A phenylalanine set in a helix, right beside a glycine, was the most distinctive residue of the site on the target, a PqqD family protein from Lachnospiraceae.

Target sequence: MRLKKEFMIREVAGQDVIVATGKEAMKYNGLLTVSPVGRFLLENYQNTQGIAELIQMVLDEFEVDRETAEKDTVGFTNTMLEHGFIEMDDPEKGW

Starting design, a 72-residue minibinder: SNSTTVRRRVRLSDGRSVRVEVTRPDFGRADFDIVPVLEEEEEEEEEGEEERRERYLRDLVRVARRIRRELQ

Predicted complex (target, then binder):
């Protein structure tokens, strides 16, 4: 999985946010803030072979129990896919 | 069952009103709809639009963070 090139993470006033770039900025006026865990996920989607590995990276990086890490990682990933911010590397592999 | 969502109408420093939606999942996401109470985004291109958008985003981030802290 990867963040689509039409979007980028920016720090605005001390807050990480997803913003549209170029022509997409003219069409998307909303703002999505991301937590430190959300930024970590976005930075590491390309560094993992699947969601299970990504969840383990969250457990290693943050002080959080496994159930919360699983729920939040899956939930965030679904949100990113639904908004069209991230894309699959291979649609047939799933995530 | 559901994450808590707070919907506020907020006046920005430039006088515009926007709707801010703050959802309290563990990842601290805030989404908000831009209510066209001040203007519609026209097809007219204007010099300095990026600077205005940058200030606007900064204002919205500050407001969203304040509301989110209140939800904690």
């Amino acid at each position: 999985m990867r963040l689509k090139k039409e979007f980028m993470i920016r720090e605005v006033a001390g807050q990480d946010v997803i913003v549209a770039t170029g022509k997409e900025a003219m069409k998307y006026n909303g703002l999505l803030t991301v937590s430190p865990v959300g930024r970590f996920l976005l930075e590491n989607y390309q560094n993992t072979q699947g969601i299970a590995e990504l969840i383990q990276m969250v457990l290693d990086e943050f002080e959080v129990d496994r159930e919360t890490a699983e729920k939040d990682t899956v939930g965030f990933t679904n949100t990113m896919l639904e908004h069209g911010f991230i894309e699959m590397d291979d649609p047939e592999k799933g995530w | 069952s559901n994450s808590t969502t707070v919907r506020r109408r907020v006046r920005l420093s430039d006088g515009r009103s926007v709707r801010v939606e703050v959802t309290r999942p563990d990842f601290g996401r805030a989404d908000f709809d831009i209510v066209p109470v001040l203007e519609e985004e026209e097809e007219e291109e204007e010099e300095g639009e990026e600077e205005r958008r940058e200030r606007y985003l900064r204002d919205l981030v500050r407001v969203a963070r304040r509301i989110r802290r209140e939800l904690q």

That phenylalanine was target F76. The site also took in helical residues such as V37, D72 and T79, and strand residues such as R10, V12 and the stretch from G30 to V34. All structures and outcomes here were computed, and none was confirmed by experiment. Every mutation was made in the binder, on the current lead, which at first was the starting design.

## Mutant 1: E41Q, E54K, L57I

E41Q changed a binder loop, while E54K and L57I changed its helix. The starting design had no reliable placement on the target, so the old contacts were unknown. The mutant ranked lower and was dropped. It could not be placed either, leaving no structural explanation.

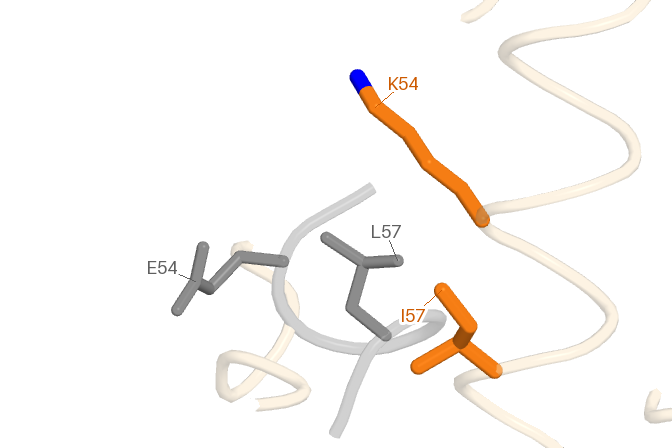
L57I and E54K, with the old binder laid onto the new pose, old side chains gray and new ones orange; target residues, blue in other close-ups, were too distant to draw. In every panel, a dashed line is a polar contact in that particular model; the description keeps to bonds found in a majority of the models.

## Mutant 2: F32G, E54L, L60D

F32G removed a ring from the binder's third strand, alongside E54L and L60D in the helix, all at positions without defined contacts. The predicted effect was negative. No dependable pose emerged to show which mutation mattered, and the starting design stayed.

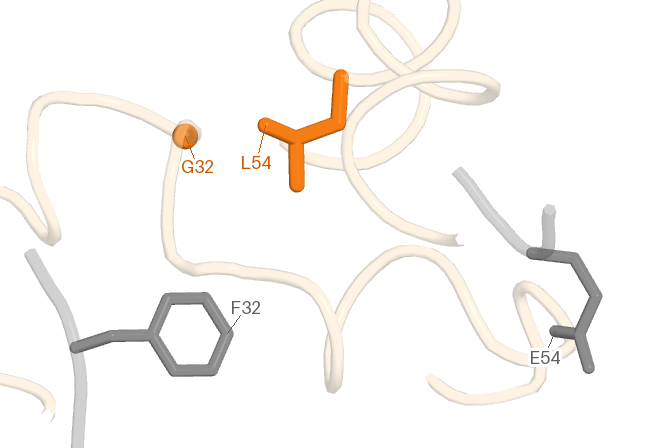
F32G and E54L, with the old binder overlaid on the new pose and no target residue near enough to draw.

## Mutant 3: R29Y, L57V

R29Y in a loop was paired with L57V in the helix, again with no known partners for the old residues. The ranking was about level, and neither was kept. The mutant did settle into a defined pose, however. Binder Y29 hydrogen-bonded to target S35 through the backbone and lay against target V37, L41, D72, T73 and F76, while binder V57 met target V12 and V19.

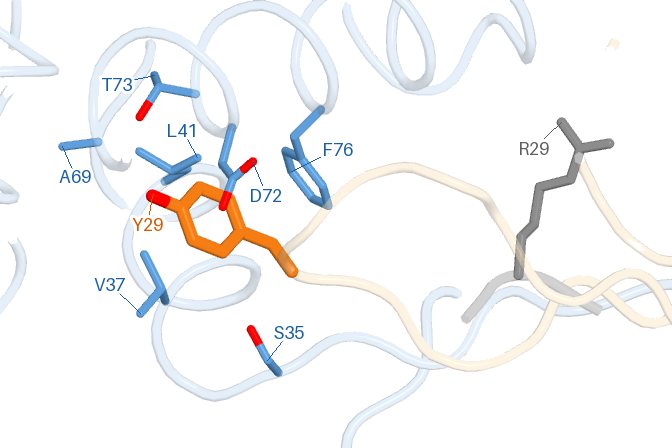
R29Y near target S35, V37, L41, D72 and F76, with the old binder overlaid on the new pose.

## Mutant 4: R53Y

R53Y replaced a helix arginine that had no assignable contacts. This mutant ranked higher and became the current lead. The binder now had a defined pose, although Y53 only grazed target V19 and A20. An aromatic ring may have suited that nonpolar patch better than a charge, but such light contact explained little.

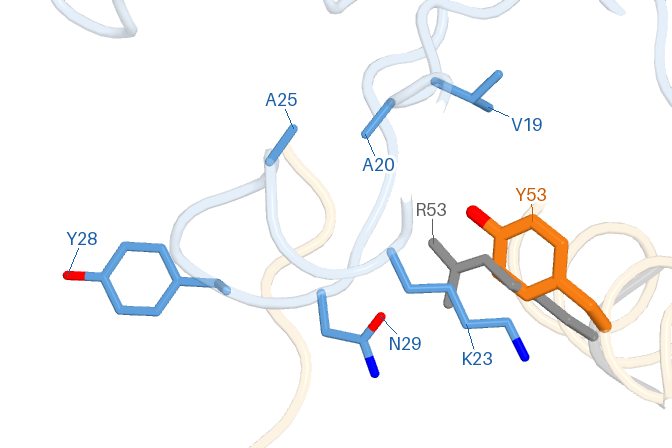
R53Y with target V19, A20, Y28 and N29.

## Mutant 5: F32H, Y56I

F32H altered a residue with a backbone hydrogen bond to target T33, and Y56I one that brushed target N29 and G30. The pair was predicted to bind far more weakly and was discarded. The pose became uncertain, perhaps because histidine was too polar or the tyrosine ring was missed.

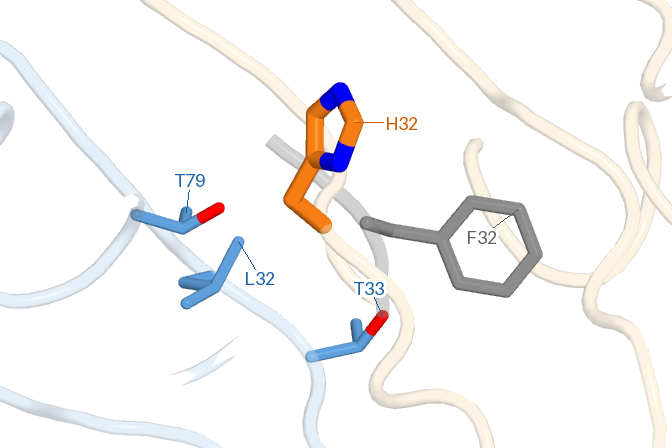
F32H with target L32, T33 and T79.

## Mutant 6: S1W, P36I, R68S

Before S1W, P36I and R68S, binder S1 had no lasting partner, P36 rested on target N29 and G30, and R68 skimmed target Q15. Together they were expected to enhance affinity, and all were carried forward. W1 lightly touched target T79 and E82, I36 grazed target N29, and S68 made no stable contact. Binder A30 and F32 gained packing on target F76 and V34, respectively. Removing proline may have regularized the strand, though no mutation could be credited alone.

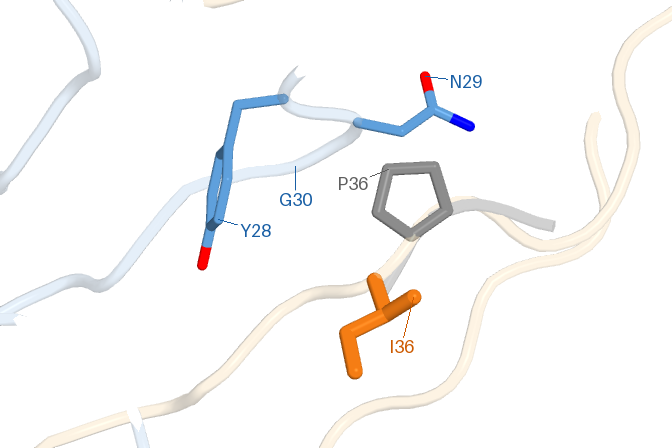
P36I with target Y28, N29 and G30.

## Mutant 7: V35L, I36L, L60D

This mutant combined V35L, I36L and L60D. Binder V35 had paired its backbone with target L31 and packed against it, I36 had brushed target N29, and L60 had covered target G30 and L31. It ranked far lower and was rejected. No reliable pose remained, plausibly because aspartate brought charge to a nonpolar contact, although the strand mutations may have contributed.

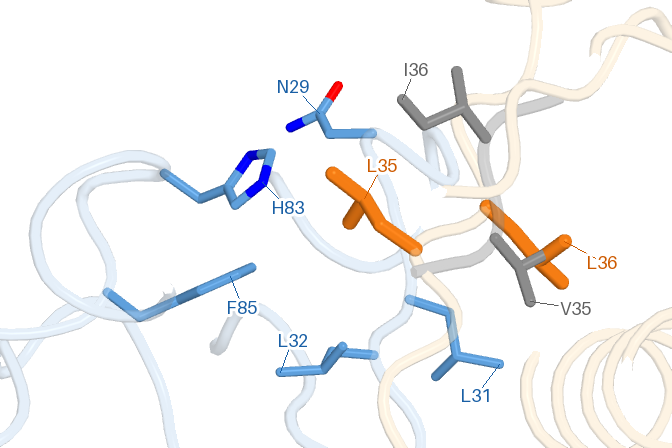
V35L and I36L with target N29, L31, L32, H83 and F85.

## Mutant 8: R65K

R65K replaced a helix arginine that hydrogen-bonded to the backbone of target A13. Predicted affinity was essentially unchanged, so arginine stayed. The lysine traded that bond for packing on target Q15, and binder R29 picked up target V37, possibly an even exchange.

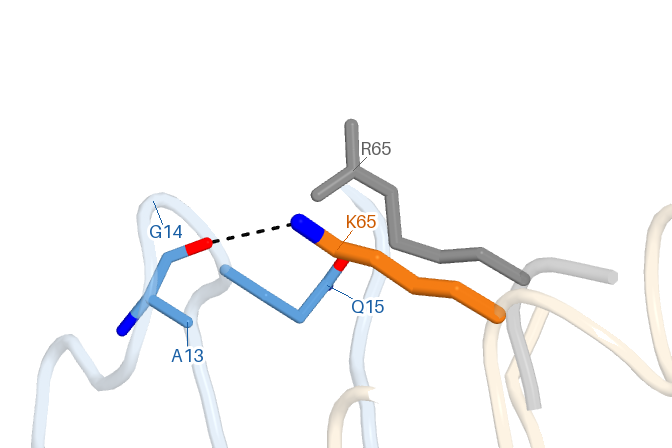
R65K with target A13, G14 and Q15.

## Mutant 9: R29I

R29I changed a loop arginine that made backbone hydrogen bonds to target S35 and D72, bonded to the backbone of target E63 and leaned on target V64. The mutant was predicted to bind much more tightly and took over as the current lead.

Isoleucine gave up the E63 bond, kept the other contacts and added packing on target V37, T68 and D72. Its compact, branched side chain probably fitted this partly nonpolar surface better than arginine or the tyrosine tried in an earlier background. Binder D33, I34 and V35 gained contacts with target T33, F85 and Y28, respectively, while binder F27 and F32 lost some packing.

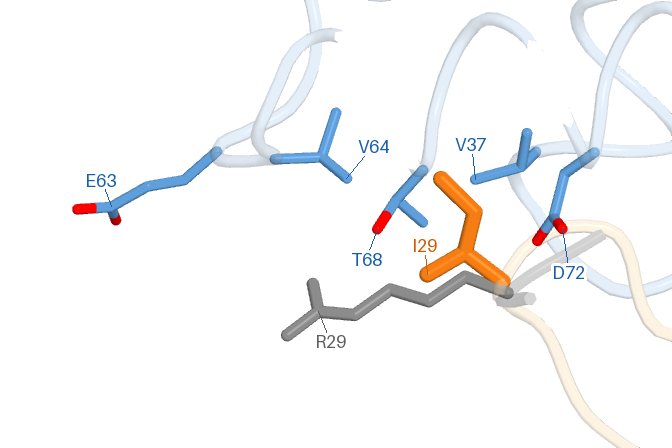
R29I with target V37, E63, V64, T68 and D72.

## Mutant 10: E54Q, L60R

E54Q neutralized the binder's salt-bridge partner for target R10, and L60R replaced the leucine lying on target G30 and L31. The predicted effect was strongly negative, and both were dropped. The binder could no longer be placed with confidence. Either the missing ion pair or a bulky charge near target L31 could have been responsible.

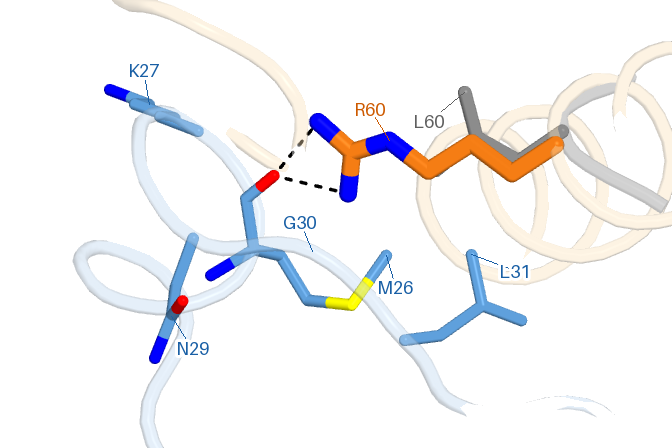
L60R with target M26, K27, N29, G30 and L31.

## Mutant 11: D33Y

D33Y replaced a strand aspartate that held target T33 through backbone hydrogen bonds, a side-chain hydrogen bond and packing. It was expected to reduce affinity sharply and was not kept. Only the backbone bonds survived there. Binder W1, I34 and V35 lost contacts with target G75, F85 and Y28, respectively, while binder F27 and G28 gained others, suggesting that the large ring shifted the binder.

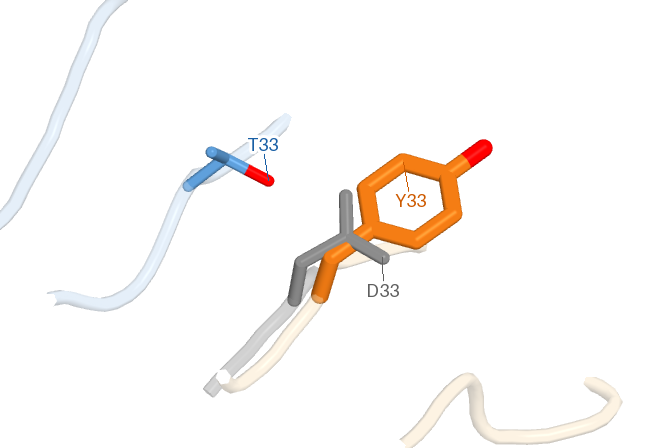
D33Y with target T33.

## Mutant 12: D31E, V35E, E40Q

Here D31E, V35E and E40Q came together. Binder D31 and V35 had paired backbones with target S35 and L31, respectively, and E40 had grazed target N29. The mutant ranked far below the current lead. Both pairings dwindled to faint contact, Q40 had no regular partner, and binder I29 and A30 lost packing. Glutamate beside the nonpolar target L31 was one likely cause, but was never tested alone.

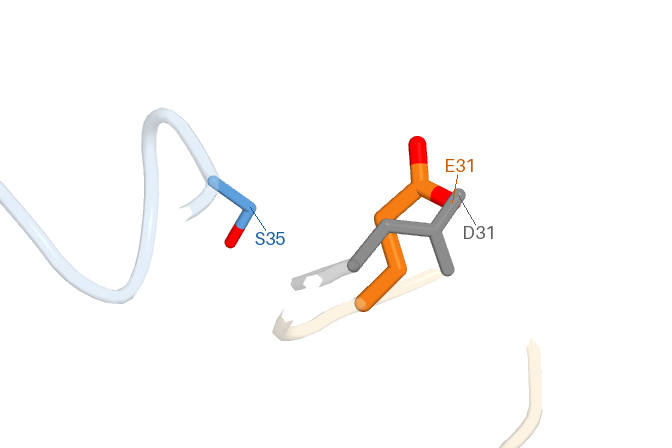
D31E with target S35, the old binder overlaid on the new pose.

## Mutant 13: L60N

L60N was a lone mutation of the leucine resting on target G30 and L31. Predicted binding was far weaker, so leucine stayed. A polar side chain of similar size was enough to abolish the defined pose. This pointed to a need for hydrophobic packing here, consistent with the mutants carrying aspartate or arginine.

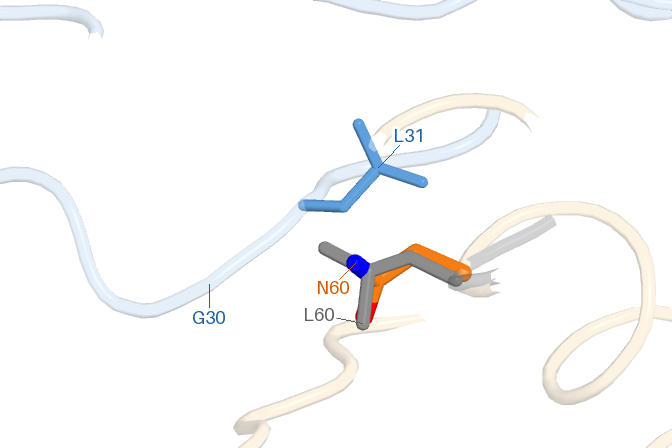
L60N with target G30 and L31.

## Mutant 14: W1F, E54R, L60N

W1F and E54R were tried together with L60N. In the current lead, W1 lay on target K71, G75 and F76, E54 paired with target R10, and L60 met target G30 and L31. The combination ranked much lower and was set aside, with no trustworthy pose. Since L60N had done that alone, the effects of the smaller ring and reversed charge remained unknown.

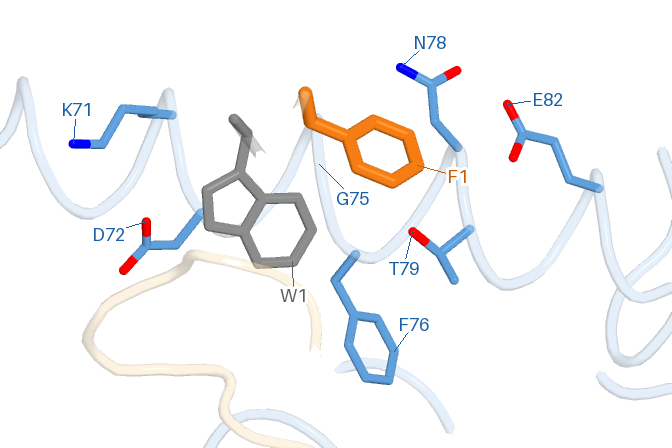
W1F with target K71, D72, G75, F76 and T79.

## Mutant 15: D33S, V61T

D33S shortened the residue bonded to target T33, and V61T added a hydroxyl where the binder helix met target V12 and Q15. The predicted effect was positive, making this the current lead. S33 retained only the backbone bonds, and T61 only the packing on target Q15. Binder V35 also lost its bond to target Y28, and L60 its contact with target G30.

These losses did not explain the gain. They did suggest that the trouble with D33Y had been bulk more than the missing aspartate.

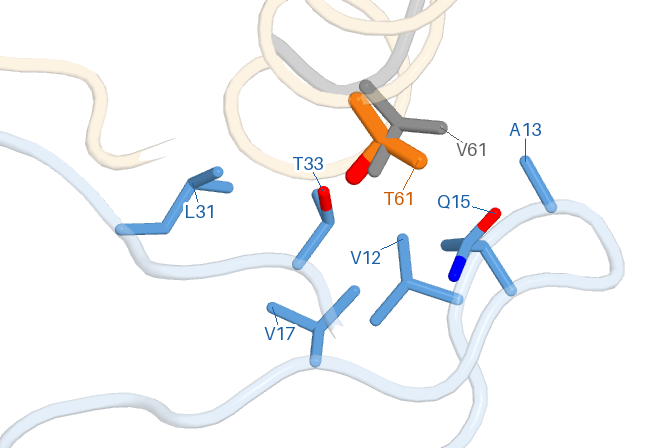
V61T with target V12, Q15, V17, L31 and T33.

## Mutant 16: F32G, E40V

F32G removed a ring nestled against target L32, F76 and T79, while E40V replaced a glutamate that just reached target N29. The pair was expected to reduce affinity greatly and was rejected. G32 merely skimmed target T33 and V34, and binder A30 and D31 lost contacts. V40 packed on target Y28 and binder F27 moved onto target G75, F76 and T79, but these apparently could not make up for the missing ring.

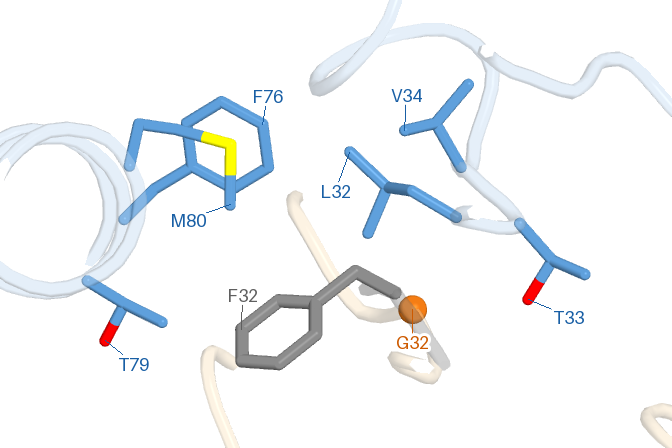
F32G with target L32, V34, F76, T79 and M80.

## Mutant 17: E21Q, F27L

E21Q changed a second-strand residue with no persistent target contact, and F27L a loop residue that lightly touched target D72. This mutant ranked far lower and was dropped. Q21 still had no partner, L27 packed on target D72 and F76, and binder A30 and R62 gained contacts. Nothing in those contacts accounted for the fall.

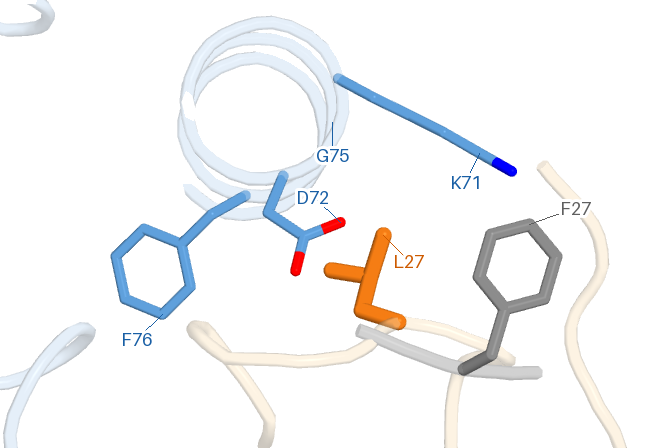
F27L with target K71, D72, G75 and F76.

## Mutant 18: E40K

E40K reversed the charge of a residue in faint contact with target N29. It was predicted to bind more weakly, so glutamate stayed. K40 found no stable partner, and binder Y56 lost its hydrogen bond to target N29, although binder R62 gained packing on target A13. The cost may therefore have been indirect.

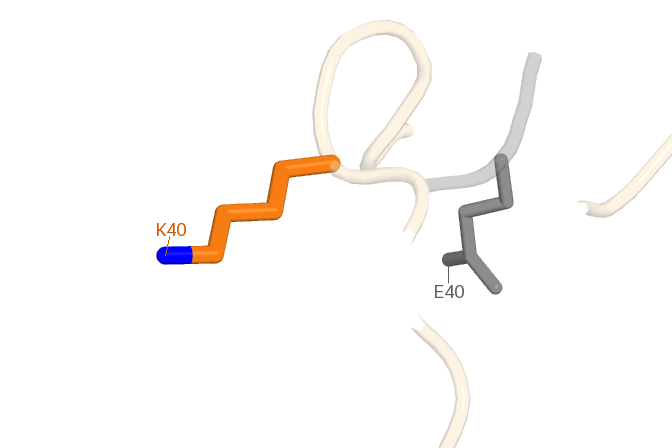
E40K, with the old binder overlaid on the new pose and no target residue within drawing distance.

## Mutant 19: I36M

I36M replaced an isoleucine that brushed target Y28, N29 and G30. The predicted effect was about neutral, and isoleucine was retained. Methionine touched target N29 and G30 just as lightly, suggesting that neither side chain contributed much directly.

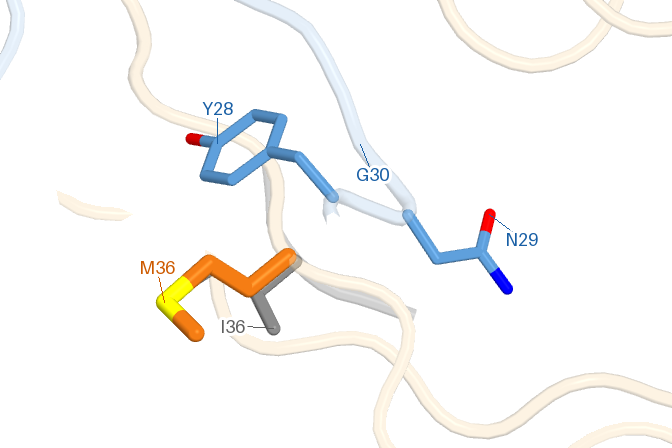
I36M with target Y28, N29 and G30.

## What the predictions favored

The best design was mutant 15, which carried S1W, R29I, D33S, P36I, R53Y, V61T and R68S. It ranked far higher than the start and had a confidently modelled interface.

Final sequence: WNSTTVRRRVRLSDGRSVRVEVTRPDFGIADFSIVIVLEEEEEEEEEGEEERYERYLRDLTRVARRISRELQ

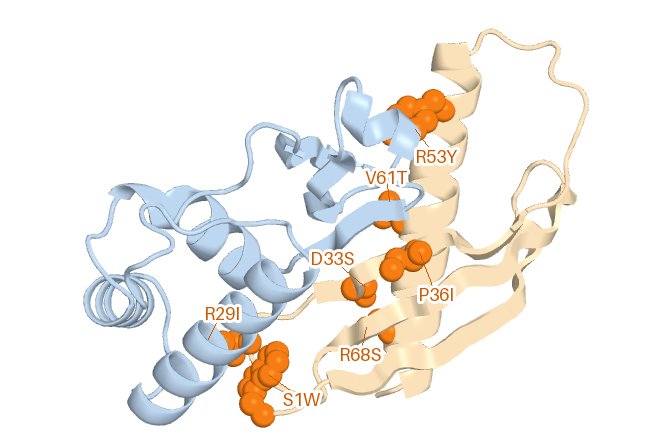
The whole final complex, with the target pale blue, the binder pale orange and side chains that differ from the start as orange spheres.

The predictions favored a binder that paired its backbone with the target's, joining binder D31, S33, V35 and V37 to target S35, T33, L31 and N29. Hydrophobic side chains flanked this pairing. Branched I29 sat against target V37, V64, T68 and D72, aromatic F32 against target L32, F76 and T79, and I34 against target H83 and F85. Binder A30 also met target F76, and W1 covered target K71 and G75.

On the binder helix, the clearest preference was for nonpolar L60, which joined V35 on target L31. Around it, binder E54 formed a salt bridge with target R10, Y56 and R65 hydrogen-bonded to target N29 and A13, and tyrosine was favored over arginine at position 53.

The predictions argued against a polar or charged residue at binder position 60, a bulky ring at 33 and lysine at 40. Less certainly, because the mutations came in combinations, they also disfavored replacing binder F27, F32 or V35.